# Reshaping a minibinder against a phosphatase domain

Our target is a PPM-type phosphatase domain-containing protein from Bacillota.

Target sequence: MQAWGLTDPGCVRVQNQDAYGVHTFEEDSLLCTVCDGMGGAKSGNVASSLALQIFMQEVTRLRKPGMSQEQAGQMFREAVRLANFTVYDQSRQFEDFEGMGTTLVAAYVDHQMAVIANVGDSRCYLLNREGVRCLTTDHSLVQLMVQRGELSREQAKNYPGKNLITRAIGTEPGVECDLFYQPVQKGDYLLLCTDGLSNLLDDQEILFEVVHGVNKQLCCQRLLGICQERGAPDNVTSVLIVI

Starting binder: MRFTEEERRELKELIAEVKREMEEAKGDRERIEEVRDKFMAEISYYYARAFLYGLPEEDRELAREGRRVLFEQ

Backbone model:
């Protein structure tokens, strides 16, 4: 089981407010996390970096071999609570950090078990020879409007507020993550990414590069290259897990 | 629930290192921010665990000292 990540500022932004981490516990067990920071000046970079580091460190402390998916889910809830506390506390202590926050999407894989946590509009995809499926549901205004029947999915793609999120790490005293439980097997791939990638590539383009592209170690570079050819207006980050 | 003996030792060492680097950075705003960036995550981790999880007063006071030396310059 292997994972590779890549992050890039894109072609327009001065700073990269995305962050990612990869941690291997054993040969068959790893943790991958992607964060998309938001806030003025450098506060979004602080939010994403801080949330990532706190989350990864707490998961590593709590993780034990052979955890059930329910135990791993609870581990993720606790680590999200700690990351949220930390970012929120910093945002309240320093004027420069007021209102800062970040998305967080994480995958814990242990043998044939994957547990996914999500706060915000970063995503985790499952990909294999049968196709592509987004495992996570965006915490965004457009996603809420689609669920309420106020927009079609096609209308949401061009909606003026499509980038507005409804949930983030660090913006409020408490936050609830979504948890997803996914059985995995050899031949499956998981891709975690920020919206800088998913806004520029559709599902079939991602599927092609991940499943049918040669050299899995360079997959994230190929995805970034496509984003750059399309102008990469936002930061671009992805992490590929090969089951 | 409390910090382990090893965690307490690590946090005390971390605090000592922050104090040393902040003394060297005294009067230099850019250097102070660099020190904050270097230690922010680890100091904040102990602080969050102590206060969110409601650890004993001894642990909370130690974590609060870490926050104080890093951010109250």
């Amino acid at each position: 089981m292997q994972a590779w990540g890549l992050t890039d500022p894109g072609c327009v932004r001065v700073q990269n407010q995305d962050a990612y981490g990869v941690h291997t516990f054993e040969e068959d067990s790893l943790l991958c996390t992607v964060c998309d920071g938001m806030g003025g000046a450098k506060s979004g970079n602080v939010a994403s970096s801080l949330a990532l580091q706190i989350f990864m460190q707490e998961v590593t402390r709590l993780r034990k071999p052979g955890m059930s998916q329910e135990q791993a889910g609870q581990m993720f809830r606790e680590a999200v609570r700690l990351a949220n506390f930390t970012v929120y506390d910093q945002s309240r202590q320093f004027e420069d950090f007021e209102g800062m926050g970040t998305t967080l999407v994480a995958a814990y894989v242990d043998h044939q078990m994957a547990v996914i946590a999500n706060v915000g509009d970063s995503r985790c995809y499952l990909l294999n020879r049968e196709g592509v499926r987004c495992l996570t549901t965006d915490h965004s205004l457009v996603q809420l409007m689609v669920q309420r029947g106020e927009l079609s999915r096609e209308q949401a793609k061009n909606y003026p507020g499509k980038n507005l999120i409804t949930r983030a790490i660090g913006t409020e005293p408490g936050v609830e993550c979504d948890l997803f439980y996914q059985p995995v097997q050899k031949g499956d791939y998981l891709l975690l990414c920020t919206d800088g990638l998913s806004n520029l590539l559709d599902d079939q383009e991602i599927l092609f590069e991940v499943v049918h592209g040669v050299n899995k170690q360079l997959c994230c570079q190929r995805l970034l290259g496509i984003c750059q050819e399309r102008g990469a207006p936002d930061n671009v980050t992805s992490v590929l897990i090969v089951i | 629930m409390r910090f382990t003996e090893e965690e307490r030792r690590e946090l005390k060492e971390l605090i000592a290192e922050v104090k040393r680097e902040m003394e060297e950075a005294k009067g230099d705003r850019e250097r102070i921010e660099e020190v904050r960036d270097k230690f922010m995550a680890e100091i904040s981790y102990y602080y969050a665990r102590a206060f969110l999880y409601g650890l004993p007063e001894e642990d909370r006071e130690l974590a609060r000292e870490g926050r104080r030396v890093l951010f109250e310059q």

Every structure here is modelled, and every effect on binding comes from a computed interface score, not an experiment.

## The middle of helix 2

We begin with p.Glu7Asp + p.Ala41Gly + p.Ala48Leu in the binder. Glu7, on helix 1, grazes the target's Arg61. On helix 2, Ala41 rests against target Gln53, and Ala48 against target Leu82 and Phe85. Predicted affinity falls sharply, so the starting design remains our incumbent. The variant cannot be placed reliably on the target. Leucine may be too big for the space at 48, although glycine could also loosen the helix.

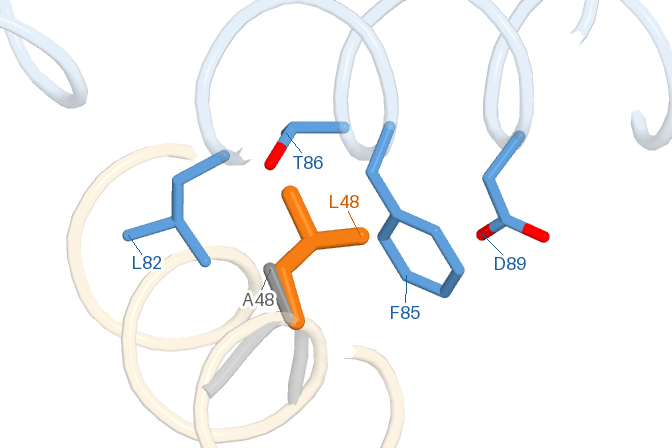
The p.Ala48Leu mutation, laid onto the earlier pose near target Leu82, Phe85, Thr86 and Asp89, with the old side chain gray, the new one orange and target residues blue. Here and below, any dashes link polar atoms that lie close in one sampled model; the description keeps to bonds found in a majority of the models.

Now take p.Ala41Val + p.Tyr47Asn, which changes the alanine beside target Gln53 and a tyrosine lying against target Phe85. This variant is inferior by the score, and we drop it. Val41 still meets Gln53, but Asn47 only brushes the target's Phe85 and Asp89. Losing the aromatic contact is a plausible cause, though β-branched valine also suits a helix less well than alanine.

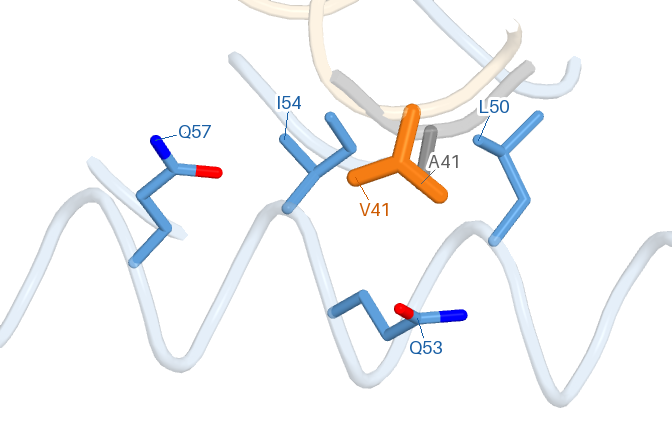
The p.Ala41Val mutation beside target Leu50, Gln53, Ile54 and Gln57.

What about p.Tyr45Leu alone? This helix 2 tyrosine touches target Ile54, Gln57, Glu58 and Leu82, and hydrogen-bonds to Glu58. The mutation is predicted to impair binding severely and is rejected. Leucine keeps Ile54 and Gln57 but reaches neither Glu58 nor Leu82, and the binder's Tyr53 moves its hydrogen bond from target Glu58 to Glu78. The site seems to need tyrosine's long ring and polar tip.

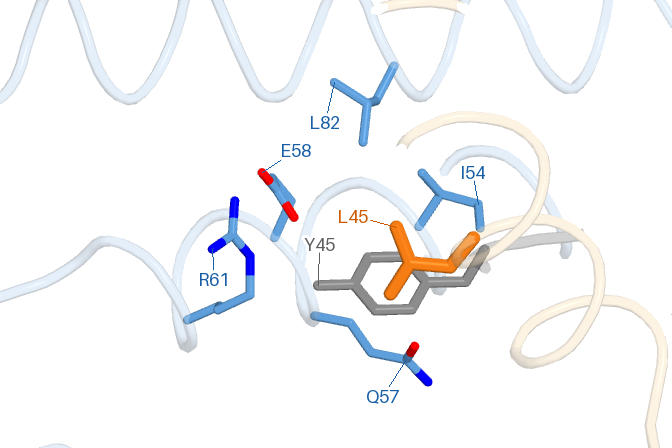
The p.Tyr45Leu mutation among target Ile54, Gln57, Glu58, Arg61 and Leu82.

In p.Glu33Ala + p.Ala48Asp, both on helix 2, we replace a glutamate with no lasting target contact and the alanine against target Leu82 and Phe85. By the score, the result is far inferior to the incumbent, which stays. No dependable binding pose emerges. Aspartate would push extra volume and a charge against hydrophobic side chains, making it the likelier culprit.

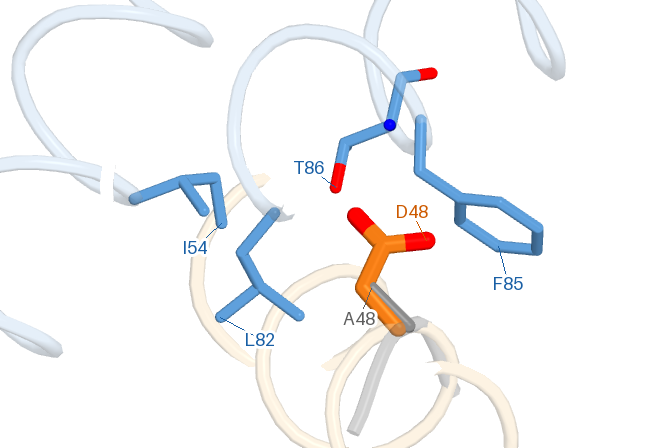
The p.Ala48Asp mutation, laid onto the earlier pose near target Ile54, Leu82, Phe85 and Thr86.

Staying on this helix, consider p.Glu42Gln + p.Ser44Leu. Glu42 has no persistent partner on the target, while Ser44 skims target Leu50, Ile54, Thr86 and Gln90. Predicted affinity rises, and this variant becomes the incumbent. Gln42 stays out of contact, but Leu44 settles against Leu50, Thr86 and Gln90. Leucine probably fills space that serine leaves empty, and it favors a helix, though we cannot separate the two mutations.

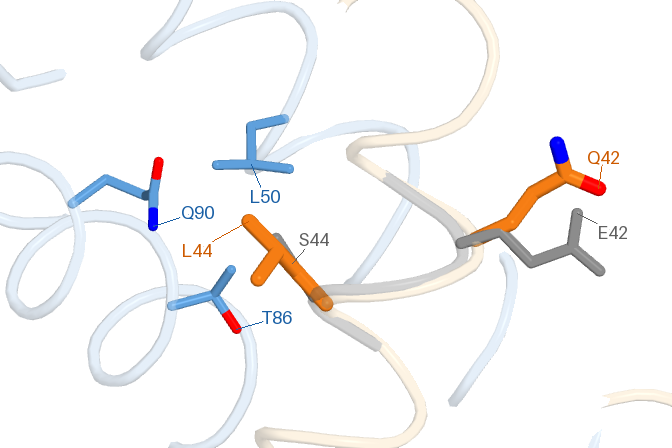
The p.Ser44Leu and p.Glu42Gln mutations, shown with target Leu50, Thr86 and Gln90.

## Helix 3 and the end of helix 2

We move to helix 3 for p.Arg67His. The arginine forms a salt bridge with target Asp89 and a hydrogen bond with target Gln93. Here predicted affinity drops steeply, so we keep arginine. Histidine preserves the hydrogen bond but not the salt bridge, and the binder's Tyr47 loses its packing with target Phe85. Being shorter and mostly neutral, histidine is presumably a poor partner for aspartate.

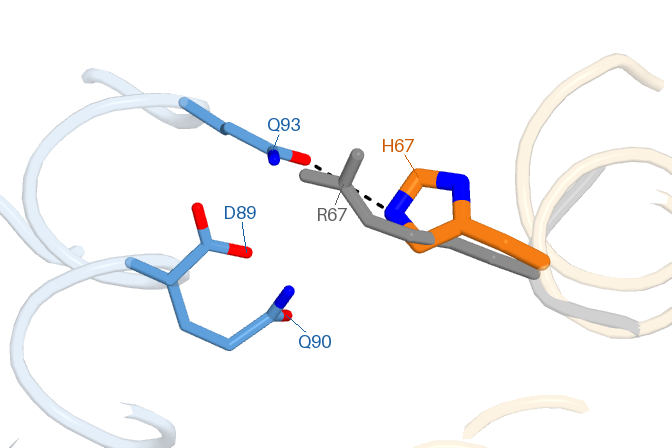
The p.Arg67His mutation facing target Asp89, Gln90 and Gln93.

Next is p.Leu52Tyr, late in helix 2, where leucine lies against target Arg81, Leu82 and Phe85. The variant is superior by the score and takes over as incumbent. Tyrosine keeps the same partners, and the binder's neighboring Phe51 now engages Phe85 too. The broad ring may cover this patch more fully and help seat its neighbor.

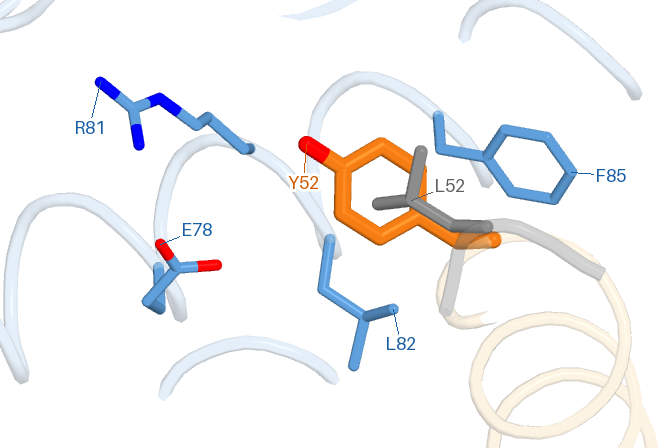
The p.Leu52Tyr mutation near target Glu78, Arg81, Leu82 and Phe85.

With p.Phe51Pro + p.Phe71Tyr we change that neighbor of target Phe85, along with a helix 3 ring touching target Gln90 and Phe94. The pair is predicted to impair binding, and neither mutation is kept. Pro51 still meets Phe85, while Tyr71 retains Phe94 and hydrogen-bonds to Gln90. Elsewhere, binder Ala48 trades target Leu82 for Thr86, binder Tyr47 loses Phe85, and binder Arg67 loses its salt bridge to target Asp89. Proline may distort helix 2, or the new hydroxyl may shift the fit.

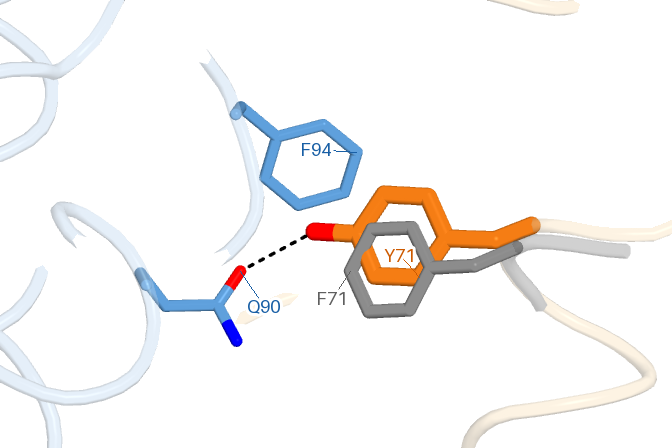
The p.Phe71Tyr mutation beside target Gln90 and Phe94.

## Around the target's Leu82

Consider p.Glu7Tyr + p.Ala48Phe + p.Arg49Asp. Binder Glu7 lightly contacts target Arg61, and Ala48 sits against target Leu82 and Phe85. Arg49, also on helix 2, leans on Leu82 and Arg61, despite sharing the latter's charge. This variant is far inferior by the score and is discarded. Its position on the target is uncertain, so we can only infer that phenylalanine crowds position 48 or that short aspartate gives up arginine's packing.

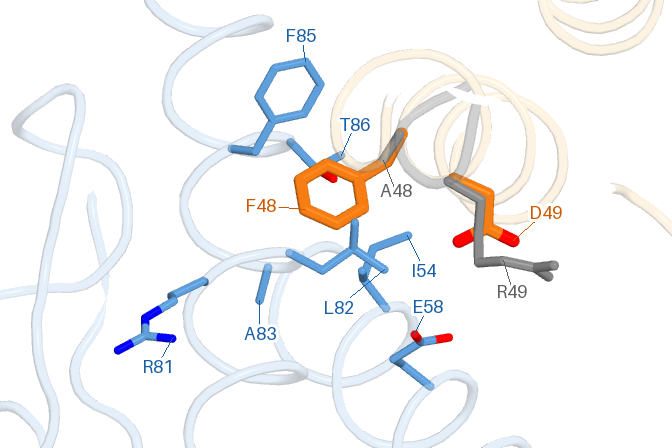
The p.Arg49Asp and p.Ala48Phe mutations, laid onto the earlier pose near target Glu58, Arg81, Leu82 and Phe85.

Then comes p.Glu7Arg + p.Tyr45Glu + p.Ala48Arg. It alters the glutamate at the fringe of target Arg61, the tyrosine bonded to target Glu58, and the alanine against target Leu82 and Phe85. We see a large fall in predicted affinity, and the incumbent stands. Again the model finds no trustworthy arrangement. Glu45 would face a like charge in Glu58, and Arg48 would need far more room than alanine; either could be enough.

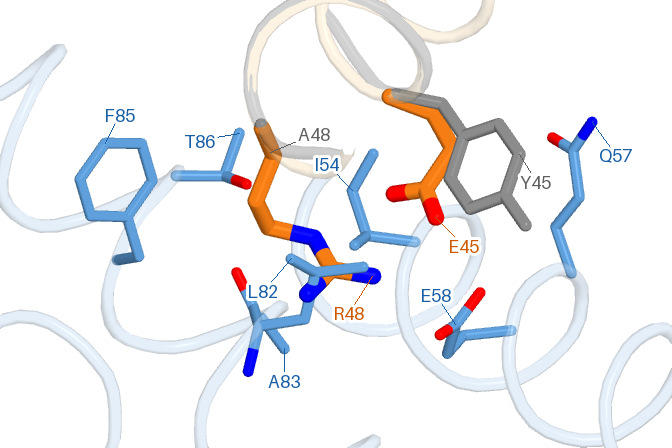
The p.Tyr45Glu and p.Ala48Arg mutations, laid onto the earlier pose near target Ile54, Glu58, Leu82 and Phe85.

## The rim and its neighbors

Now we look at p.Met40Arg + p.Leu55Tyr + p.Arg67Lys. In the incumbent, Met40 on helix 2 only grazes target Val46, Leu50 and Gln90. Leu55, in a loop, makes no sustained contact, and Arg67 pairs with target Asp89 and Gln93. The combination is predicted to improve binding, and we carry all three forward. Arg40 lies along target Val46, Leu50 and Phe97 and hydrogen-bonds to Gln90. Tyr55 brushes target Arg61, and Lys67 keeps both the salt bridge and the hydrogen bond. Arg40's long stem and polar head offer the most visible explanation, but its share is not isolated.

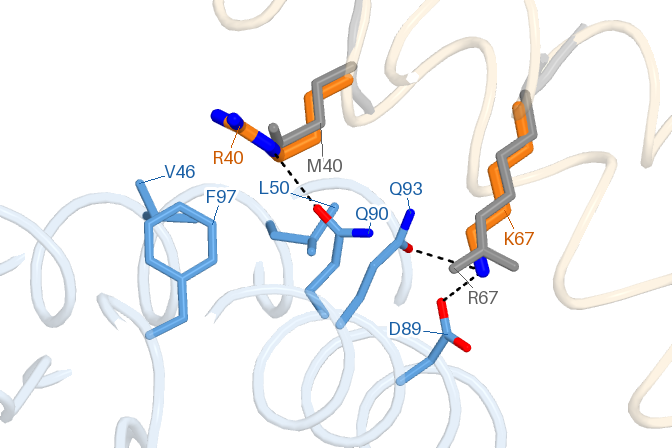
The p.Met40Arg and p.Arg67Lys mutations with target Val46, Leu50, Asp89, Gln90, Gln93 and Phe97.

What happens with p.Arg49Glu? This reverses the charge of the side chain resting on target Arg61 and Leu82. Predicted affinity falls a long way, and arginine stays. Glu49 does form a salt bridge with Arg61, but it also sits near the target's negative Glu58 and no longer packs against Leu82. Binder Tyr53 loses Leu82 too, and binder Arg40 loses target Phe97 and its bond to Gln90. Apparently the new charge pair cannot repay the repulsion and lost packing.

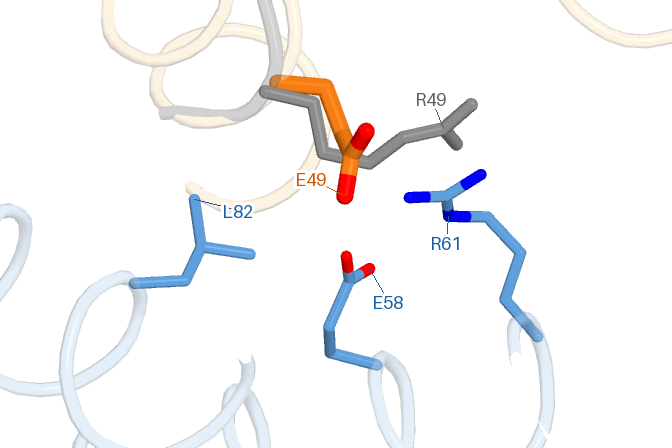
The p.Arg49Glu mutation among target Glu58, Arg61 and Leu82.

Three side chains shrink in p.Leu44Ala + p.Lys67Asn + p.Phe71Ile. Leu44 contacts target Leu50, Thr86 and Gln90; Lys67 bonds to target Asp89 and Gln93; and Phe71 meets target Gln90 and Phe94. The score rates this variant far inferior, so we set it aside. Ala44 and Asn67 make only faint contacts, Ile71 keeps just Phe94, and binder Arg40 loses its bond to Gln90. The lost filling at 44 and lost charge at 67 fit our earlier observations, and both probably contribute.

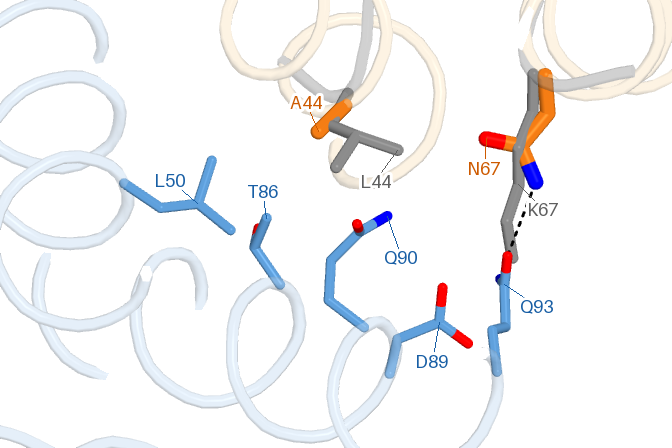
The p.Leu44Ala and p.Lys67Asn mutations near target Leu50, Thr86, Asp89, Gln90 and Gln93.

In p.Glu7Gly + p.Ala41Lys, we revisit the glutamate skimming target Arg61 and the alanine against target Gln53. Together they are predicted to impair binding greatly, leaving the incumbent in place. Gly7 has no stable contact. Lys41 reaches target Ser49, Leu50 and Gln53, but binder Arg40 loses target Val46, Leu50 and its bond to Gln90. Lysine may displace its similarly charged neighbor, and glycine may weaken helix 1.

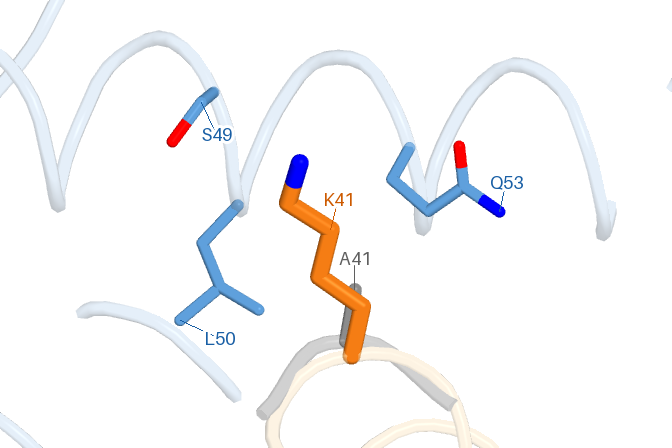
The p.Ala41Lys mutation beside target Ser49, Leu50 and Gln53.

Take p.Arg40Met + p.Tyr45Lys. Arg40 spans target Val46, Leu50, Gln90 and Phe97, while Tyr45 covers target Ile54, Gln57, Glu58 and Leu82. Predicted affinity falls heavily, and we reject the variant. Met40 retains only Leu50, and Lys45 only Gln57, to which it hydrogen-bonds. Binder Arg49 gains a salt bridge with Glu58, but binder Tyr53 loses Leu82. The new polar links seem a poor exchange for the broad coverage of the old side chains.

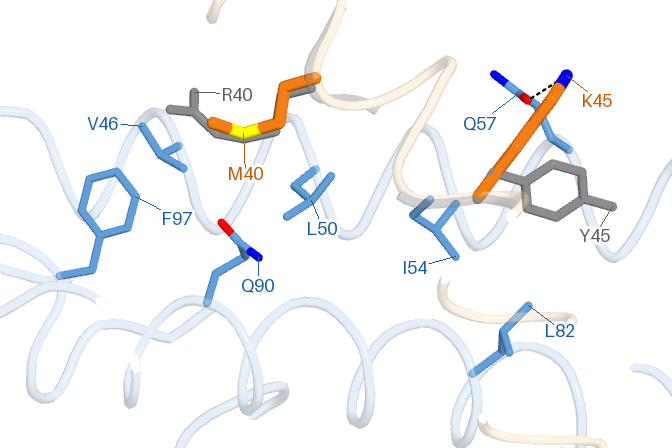
The p.Tyr45Lys and p.Arg40Met mutations with target Val46, Leu50, Ile54, Gln57, Leu82, Gln90 and Phe97.

## The whole interface

The best design carries p.Met40Arg + p.Glu42Gln + p.Ser44Leu + p.Leu52Tyr + p.Leu55Tyr + p.Arg67Lys. It is far superior to the start by the score, and its interface is modelled with confidence.

Final binder: MRFTEEERRELKELIAEVKREMEEAKGDRERIEEVRDKFRAQILYYYARAFYYGYPEEDRELAREGKRVLFEQ

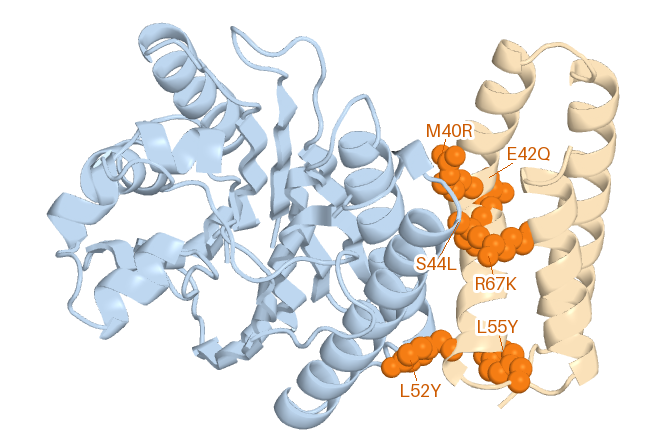
The final complex, with the target pale blue, the binder pale orange and the side chains that differ from the start as orange spheres.

So what does this target want? The predictions favor a helix 2 that covers the target's Leu82 and Phe85, with aromatic rings at binder positions 47, 51 and 52 around a small Ala48. They favor tyrosine at 45, reaching target Glu58 alongside binder Tyr53, and leucine at 44 against target Leu50 and Thr86. Long, positive side chains suit position 40 near target Gln90, position 49 over Leu82, and position 67 opposite target Asp89, with binder Phe71 resting on target Phe94.

The predictions argue against replacing Tyr45, putting an acid at 49, or removing the charge at 67. Replacing Ala41 or Ala48 and introducing proline at 51 also look unfavorable, though those mutations only appear in combinations. Above all, they favor keeping existing packing intact, since a new hydrogen bond or salt bridge here repeatedly fails to make up for its loss.